# Swapping side chains in a minibinder for an NMP kinase

The target is a broad-specificity NMP kinase from Actinomycetes.

Target sequence: MGVRNYLVEGVSTTGKTSVCRELQRRGEHAVNGDTELAYQGDPVTGEPTDVPAHEHHLWHVDRVEALVADRSRERTFLCGGSRNHGRFLGLFDEVFVLTIDEATLEERLAARPADEFGSAPDERELVRRLRRTQEDVPDGTRIDATRPLTEVVDDILRRTAG

Starting binder: HLESGREQLQFLLNMLKDFRNVVYFENLDPEILEYFREQAREIMEEIEEALDGVDEDDEAGAEKLRKKFKKKKRELLDEFFDALKAAQ

All structures and outcomes here come from computation, not from experiment.

## Y24L and F80V

The predictions suggest that Y24L with F80V compromises binding. The binder's loop residue Y24 only grazes target E65 and R87, whereas L24 rests against E65 and L91 and makes a backbone hydrogen bond to E65. In the binder's third helix, V80 gives up a faint touch on target L91, and neighboring F81 loses target R71, which may outweigh the gain. The starting binder remains the parent sequence.

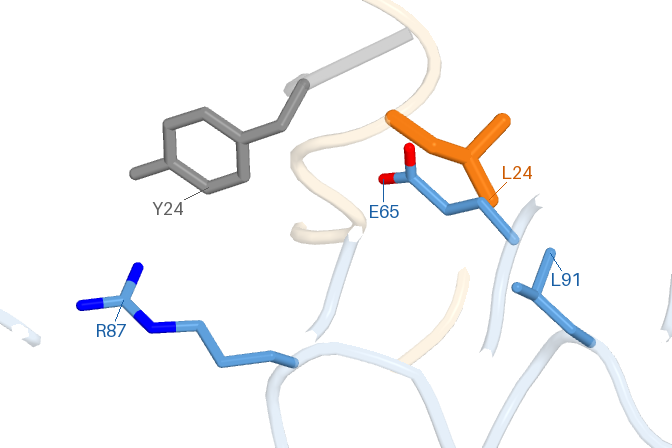
Y24L near target E65, R87 and L91, with the old side chain gray, the new one orange and target residues blue. Throughout, dashed lines are the polar contacts of just the one model drawn; the text follows the consensus of the predictions, so the two can differ.

## H1S and D18N

Against the parent sequence, the H1S and D18N design ranks higher for predicted binding. Binder position 1 makes no lasting contact either way. In the first helix, D18 simply leans on target L89, while N18 also packs against G90 and hydrogen-bonds to the backbone of G86, L89 and G90. An amide can donate hydrogen bonds that a carboxylate cannot, making D18N the likelier cause. Both swaps carry forward.

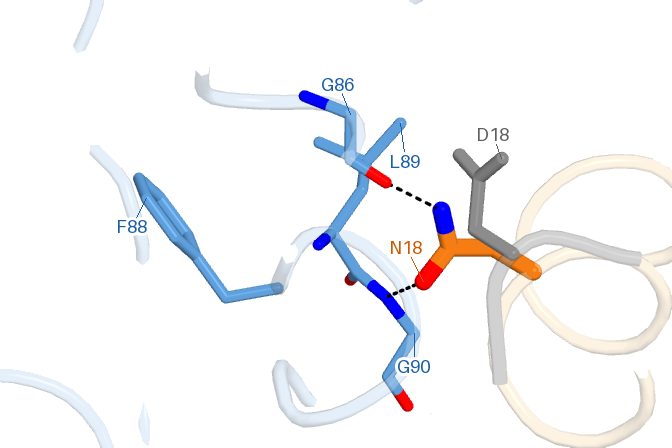
D18N beside target G86, L89 and G90.

## E3D and F81H

The E3D and F81H design is expected to bind far worse. The binder's E3, in the opening loop, lies against target T141 and R142 and bonds to the R142 backbone; the shorter D3 loses all of this. Binder F81 covers target V68, A69, R71 and L91, but the smaller, more polar histidine keeps only V68 and R71.

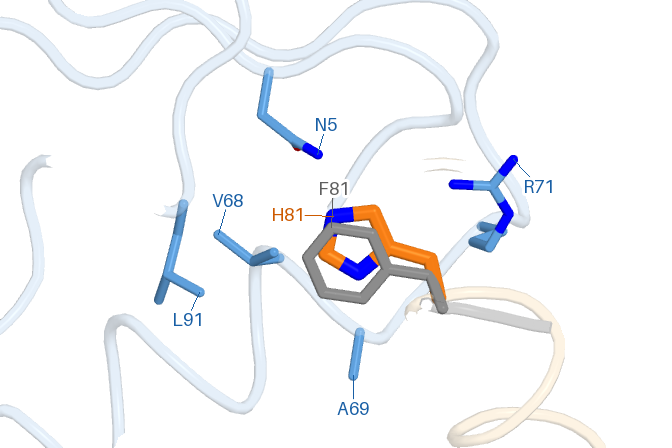
F81H among target V68, A69, R71 and L91.

## E3R and M15F

In the model, E3R with M15F badly compromises binding. Binder R3 trades the glutamate's contacts for a positive charge near target R142, a likely repulsion. In the first helix, F15 keeps target V95 and gains L89, but loses the methionine's contacts with F92 and E94.

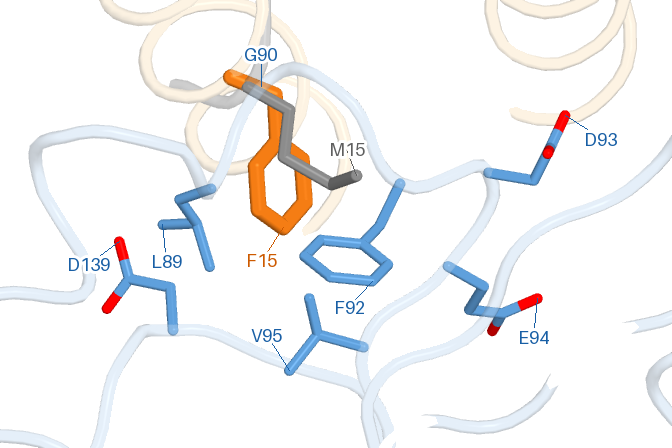
M15F near target L89, F92, E94 and V95.

## F19W and F81Q

The F19W and F81Q design ranks below the parent sequence for predicted binding. Binder F19, in the first helix, sits against target G90; tryptophan bonds to that residue's backbone and packs against L91. Binder Q81 finds backbone hydrogen bonds at target G2, V3 and V68 but packs only against R71. The new bonds apparently do not repay the lost hydrophobic cover.

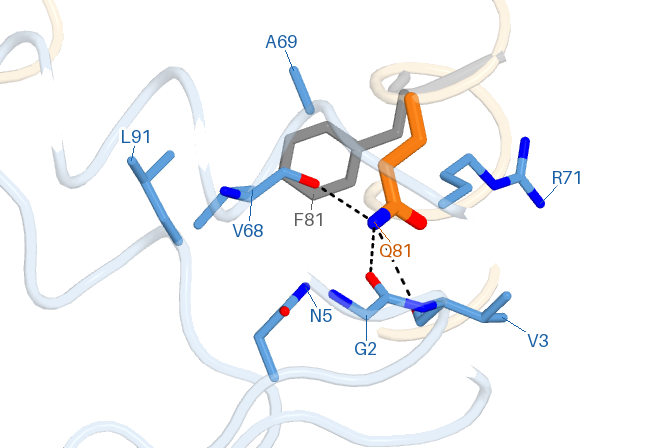
F81Q with target G2, V3, V68, R71 and L91.

## E3D and E7D

With E3D and E7D, the binder is predicted to hold the target less well. Binder D3 forms a salt bridge with target R142 but lacks the glutamate's packing and backbone bond. In the first helix, D7 loses E7's salt bridge to the same arginine. Charge is unchanged, so reach seems to matter.

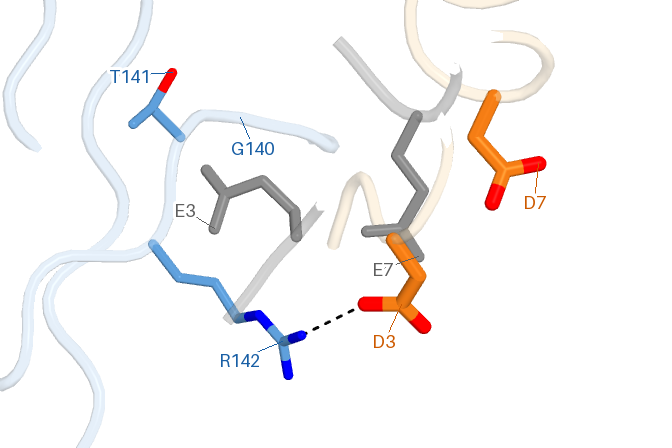
E3D and E7D beside target T141 and R142.

## M15L and K73R

Computationally, M15L with K73R appears to boost binding. Binder L15 settles against target L89, leaving F92, E94 and V95. In the third helix, K73 bonds only to the backbone of target F92, while R73 reaches the backbone at G90, F92 and D93. Arginine's broad, donor-rich tip plausibly suits this stretch, though either swap could be responsible. Both join the parent sequence.

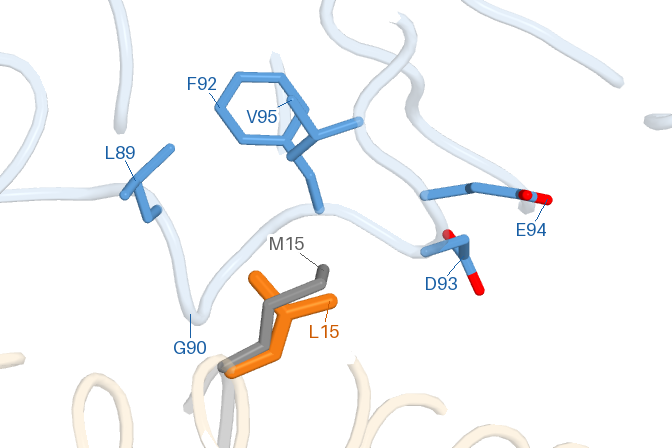
M15L near target L89, F92, E94 and V95.

## E3P and R73K

Compared with the new parent sequence, E3P with R73K ranks lower for predicted binding. Binder P3 still touches target T141, but proline has neither charge nor a backbone NH, and every link from this position to R142 disappears. Binder K73 keeps the backbone bonds to target G90 and F92 but misses D93, as does binder L77.

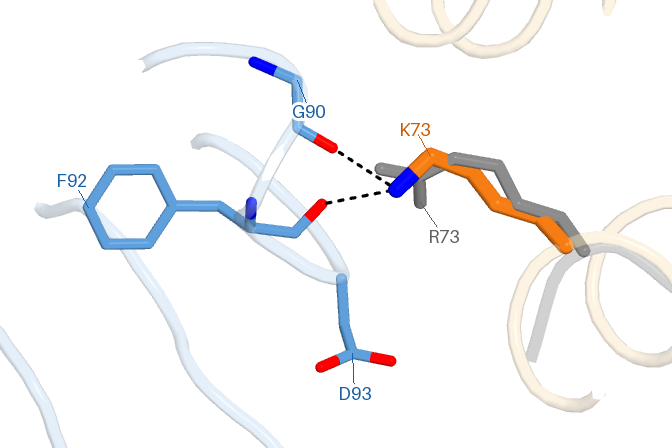
R73K facing target G90, F92 and D93.

## E3L and D78E

The E3L and D78E design is expected to bind much worse. Binder L3 finds no stable contact, and E7 also loses its salt bridge to target R142. In the third helix, D78 pairs with target R4 and R71, whereas the longer E78 merely brushes R71. The right charge seems to need the right placement too.

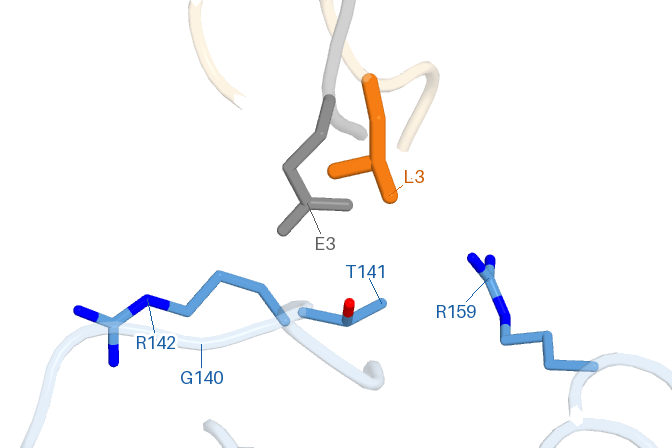
E3L near target T141 and R142.

## L77K and F81D

The predictions show L77K with F81D severely compromising binding. In the parent's third helix, L77 rests on target D93 and F81 covers the patch around V68 and L91. The variant cannot be placed reliably, so its contacts are unknown. Putting a charge on that largely hydrophobic patch is a plausible cause.

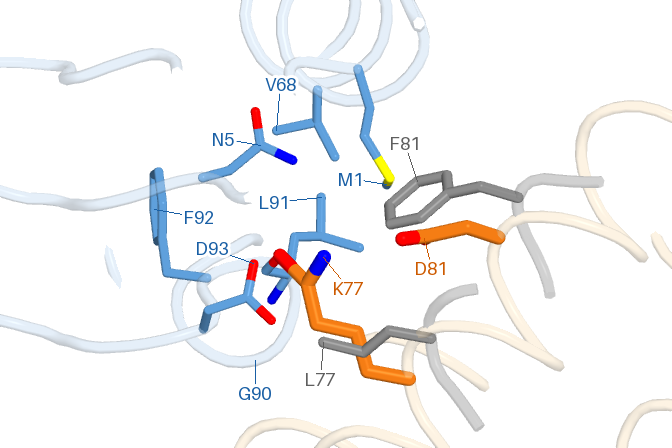
L77K and F81D with target V68, L91 and D93.

## R73K and R74I

The R73K and R74I design falls far below the parent sequence in predicted binding. Binder K73 again misses the backbone of target D93. Next to it, I74 still packs against target R4 and removes a like-charge pairing, but loses the arginine's bond to the G162 backbone. Binder E7 and F81 also let go of target R142 and L91, respectively, so the damage may extend beyond the swapped sites.

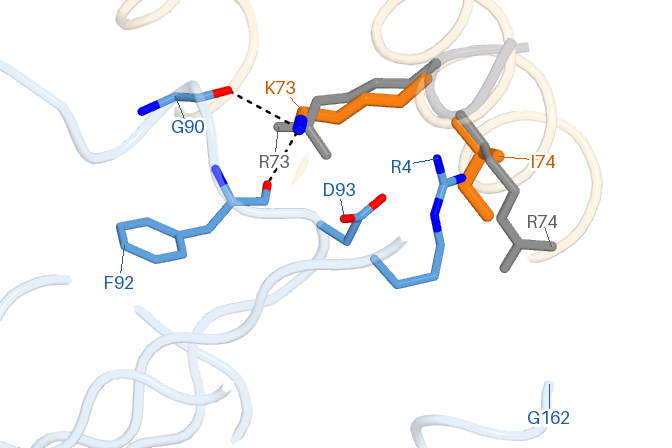
R73K and R74I near target R4, F92, D93 and G162.

## L2E and F11L

The L2E and F11L design is predicted to bind better. In the binder's opening loop, L2 packs against target R142 and makes a backbone hydrogen bond to it, while E2 only skims R159. In the first helix, L11 keeps target D139 and G140 but drops T141. These thinner contacts do not explain the gain. Both swaps enter the parent sequence.

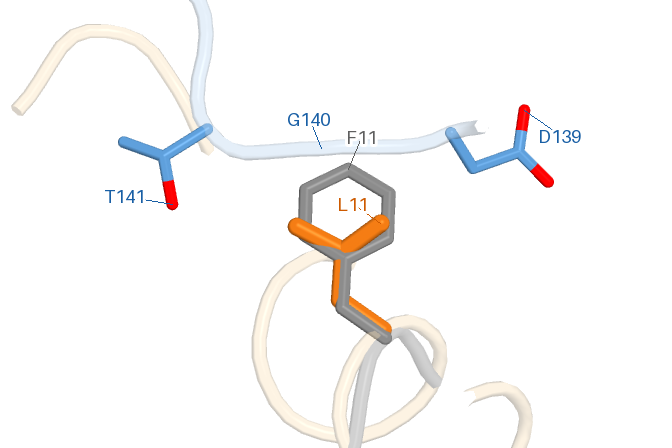
F11L against target D139, G140 and T141.

## F19Y and F81Y

In the model, F19Y with F81Y sharply weakens binding. Binder Y19 sits on target G90 just as phenylalanine does. Binder Y81 bonds to the backbone of target L91 but no longer packs against L91 or A69. Binder E3 and E7 lose their salt bridges to target R142, and K70 loses its bridge to E94, hinting that the added hydroxyls shift the whole fit.

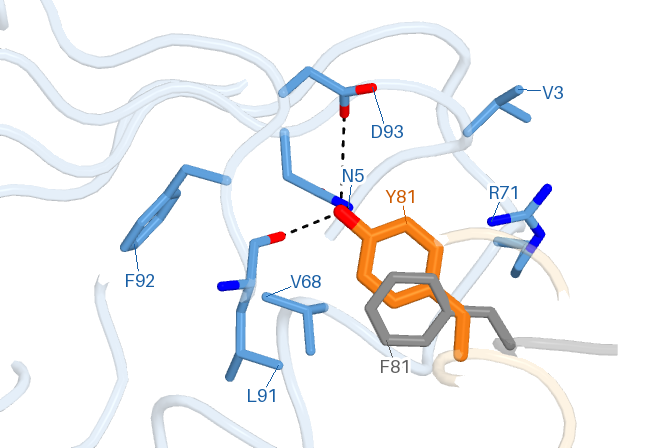
F81Y among target V68, R71 and L91.

## V22I and L33K

The V22I and L33K design ranks about level with the parent sequence for predicted binding. The binder's loop residue V22 hardly reaches target R87, while the larger I22 packs against R87, F88, G90 and L91. However, binder F25 loses target E65 and L91, perhaps canceling the gain. Position 33, in the second helix, stays off the interface. Neither swap is kept.

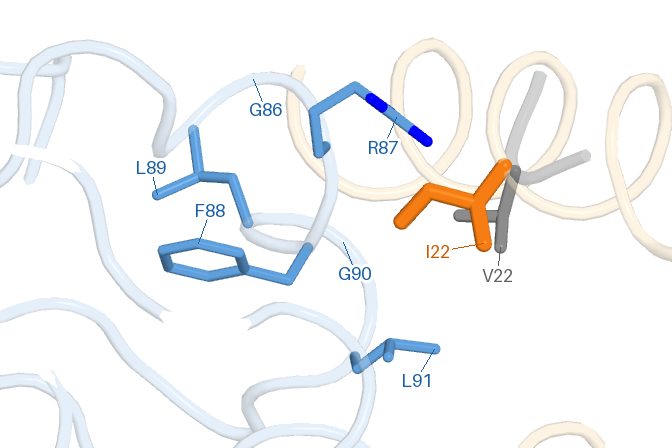
V22I beside target R87, F88, G90 and L91.

## F19T and R74L

The F19T and R74L design is expected to bind worse. The small binder T19 keeps only a glancing contact with target G90. Binder L74 moves onto target D93, leaving R4 and the G162 backbone. Once again, removing the like-charge pairing brings no evident net benefit.

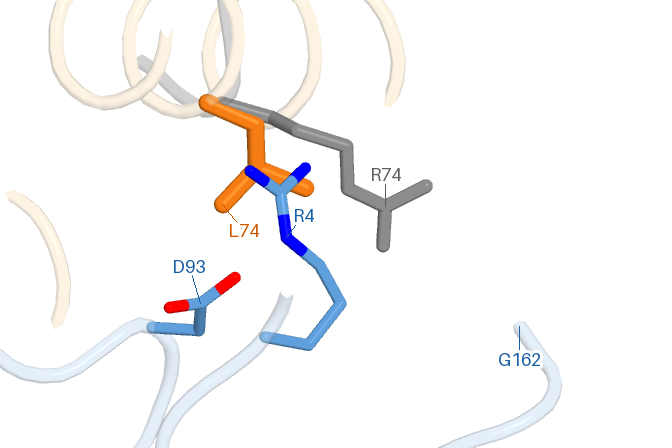
R74L near target R4, D93 and G162.

## N18S and R73K

Computationally, N18S with R73K appears to weaken binding. Binder S18 still touches target L89, but of the asparagine's backbone bonds it keeps only the one to G90. Binder K73 bonds only to the F92 backbone. Both swaps thin the hydrogen bonding to the same stretch of target, probably because the new side chains offer less reach.

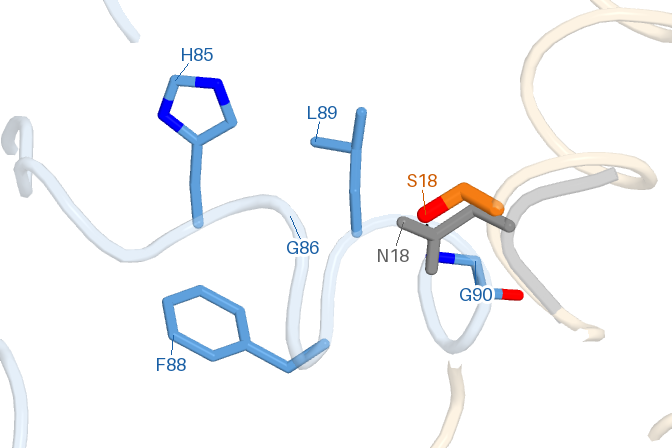
N18S beside target G86, L89 and G90.

## E3Q and L77K

Against the parent sequence, E3Q with L77K ranks about the same for predicted binding. Binder Q3 loses the salt bridge but keeps the packing on target T141 and R142, and bonds to the backbone of G140 and R142. Binder K77 packs against target L91 and D93, bonds to the L91 backbone and forms a salt bridge with D93. Lysine can apparently fit here, which points toward F81D in the earlier pairing. Neither swap carries forward.

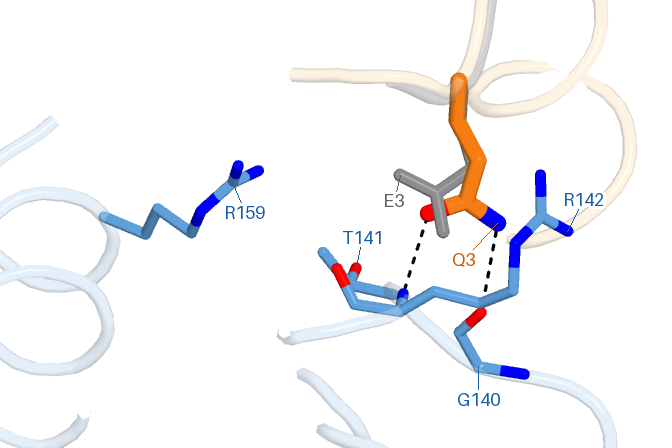
E3Q near target G140, T141 and R142.

## The final design

The best design carries H1S, L2E, F11L, M15L, D18N and K73R. It ranks far above the start for predicted binding, with a confidently modeled interface.

Final binder: SEESGREQLQLLLNLLKNFRNVVYFENLDPEILEYFREQAREIMEEIEEALDGVDEDDEAGAEKLRKKFKKKRRELLDEFFDALKAAQ

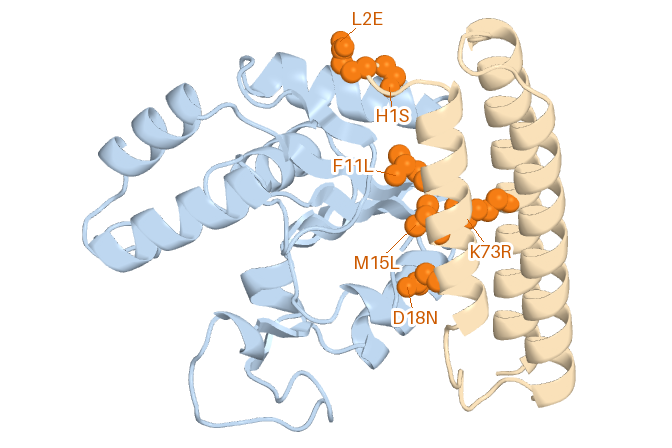
The final complex, with the target pale blue, the binder pale orange and the changed side chains as orange spheres.

## What this target wants

Swaps always come in pairs here, so preferences at single positions are inferences. The predictions favor hydrogen-bond donors facing the target's backbone from G86 to D93: asparagine at binder position 18 and arginine at 73. They also favor phenylalanine at 81, covering target V68, A69, R71 and L91. Every design with histidine, glutamine, aspartate or tyrosine there fares worse.

At target R142, the models prefer glutamate at binder position 7 and glutamate or glutamine at 3, where length and hydrogen bonding seem to count for more than negative charge. They favor keeping binder D78 between target R4 and R71, along with R74 and F19. Leucines suit 11 and 15, while 22 and 77 appear to allow some variation.

The predictions argue against shortening the side chains that reach R142, putting arginine, proline or leucine at 3, making 74 hydrophobic, or trading the packing at 81 for polar contacts.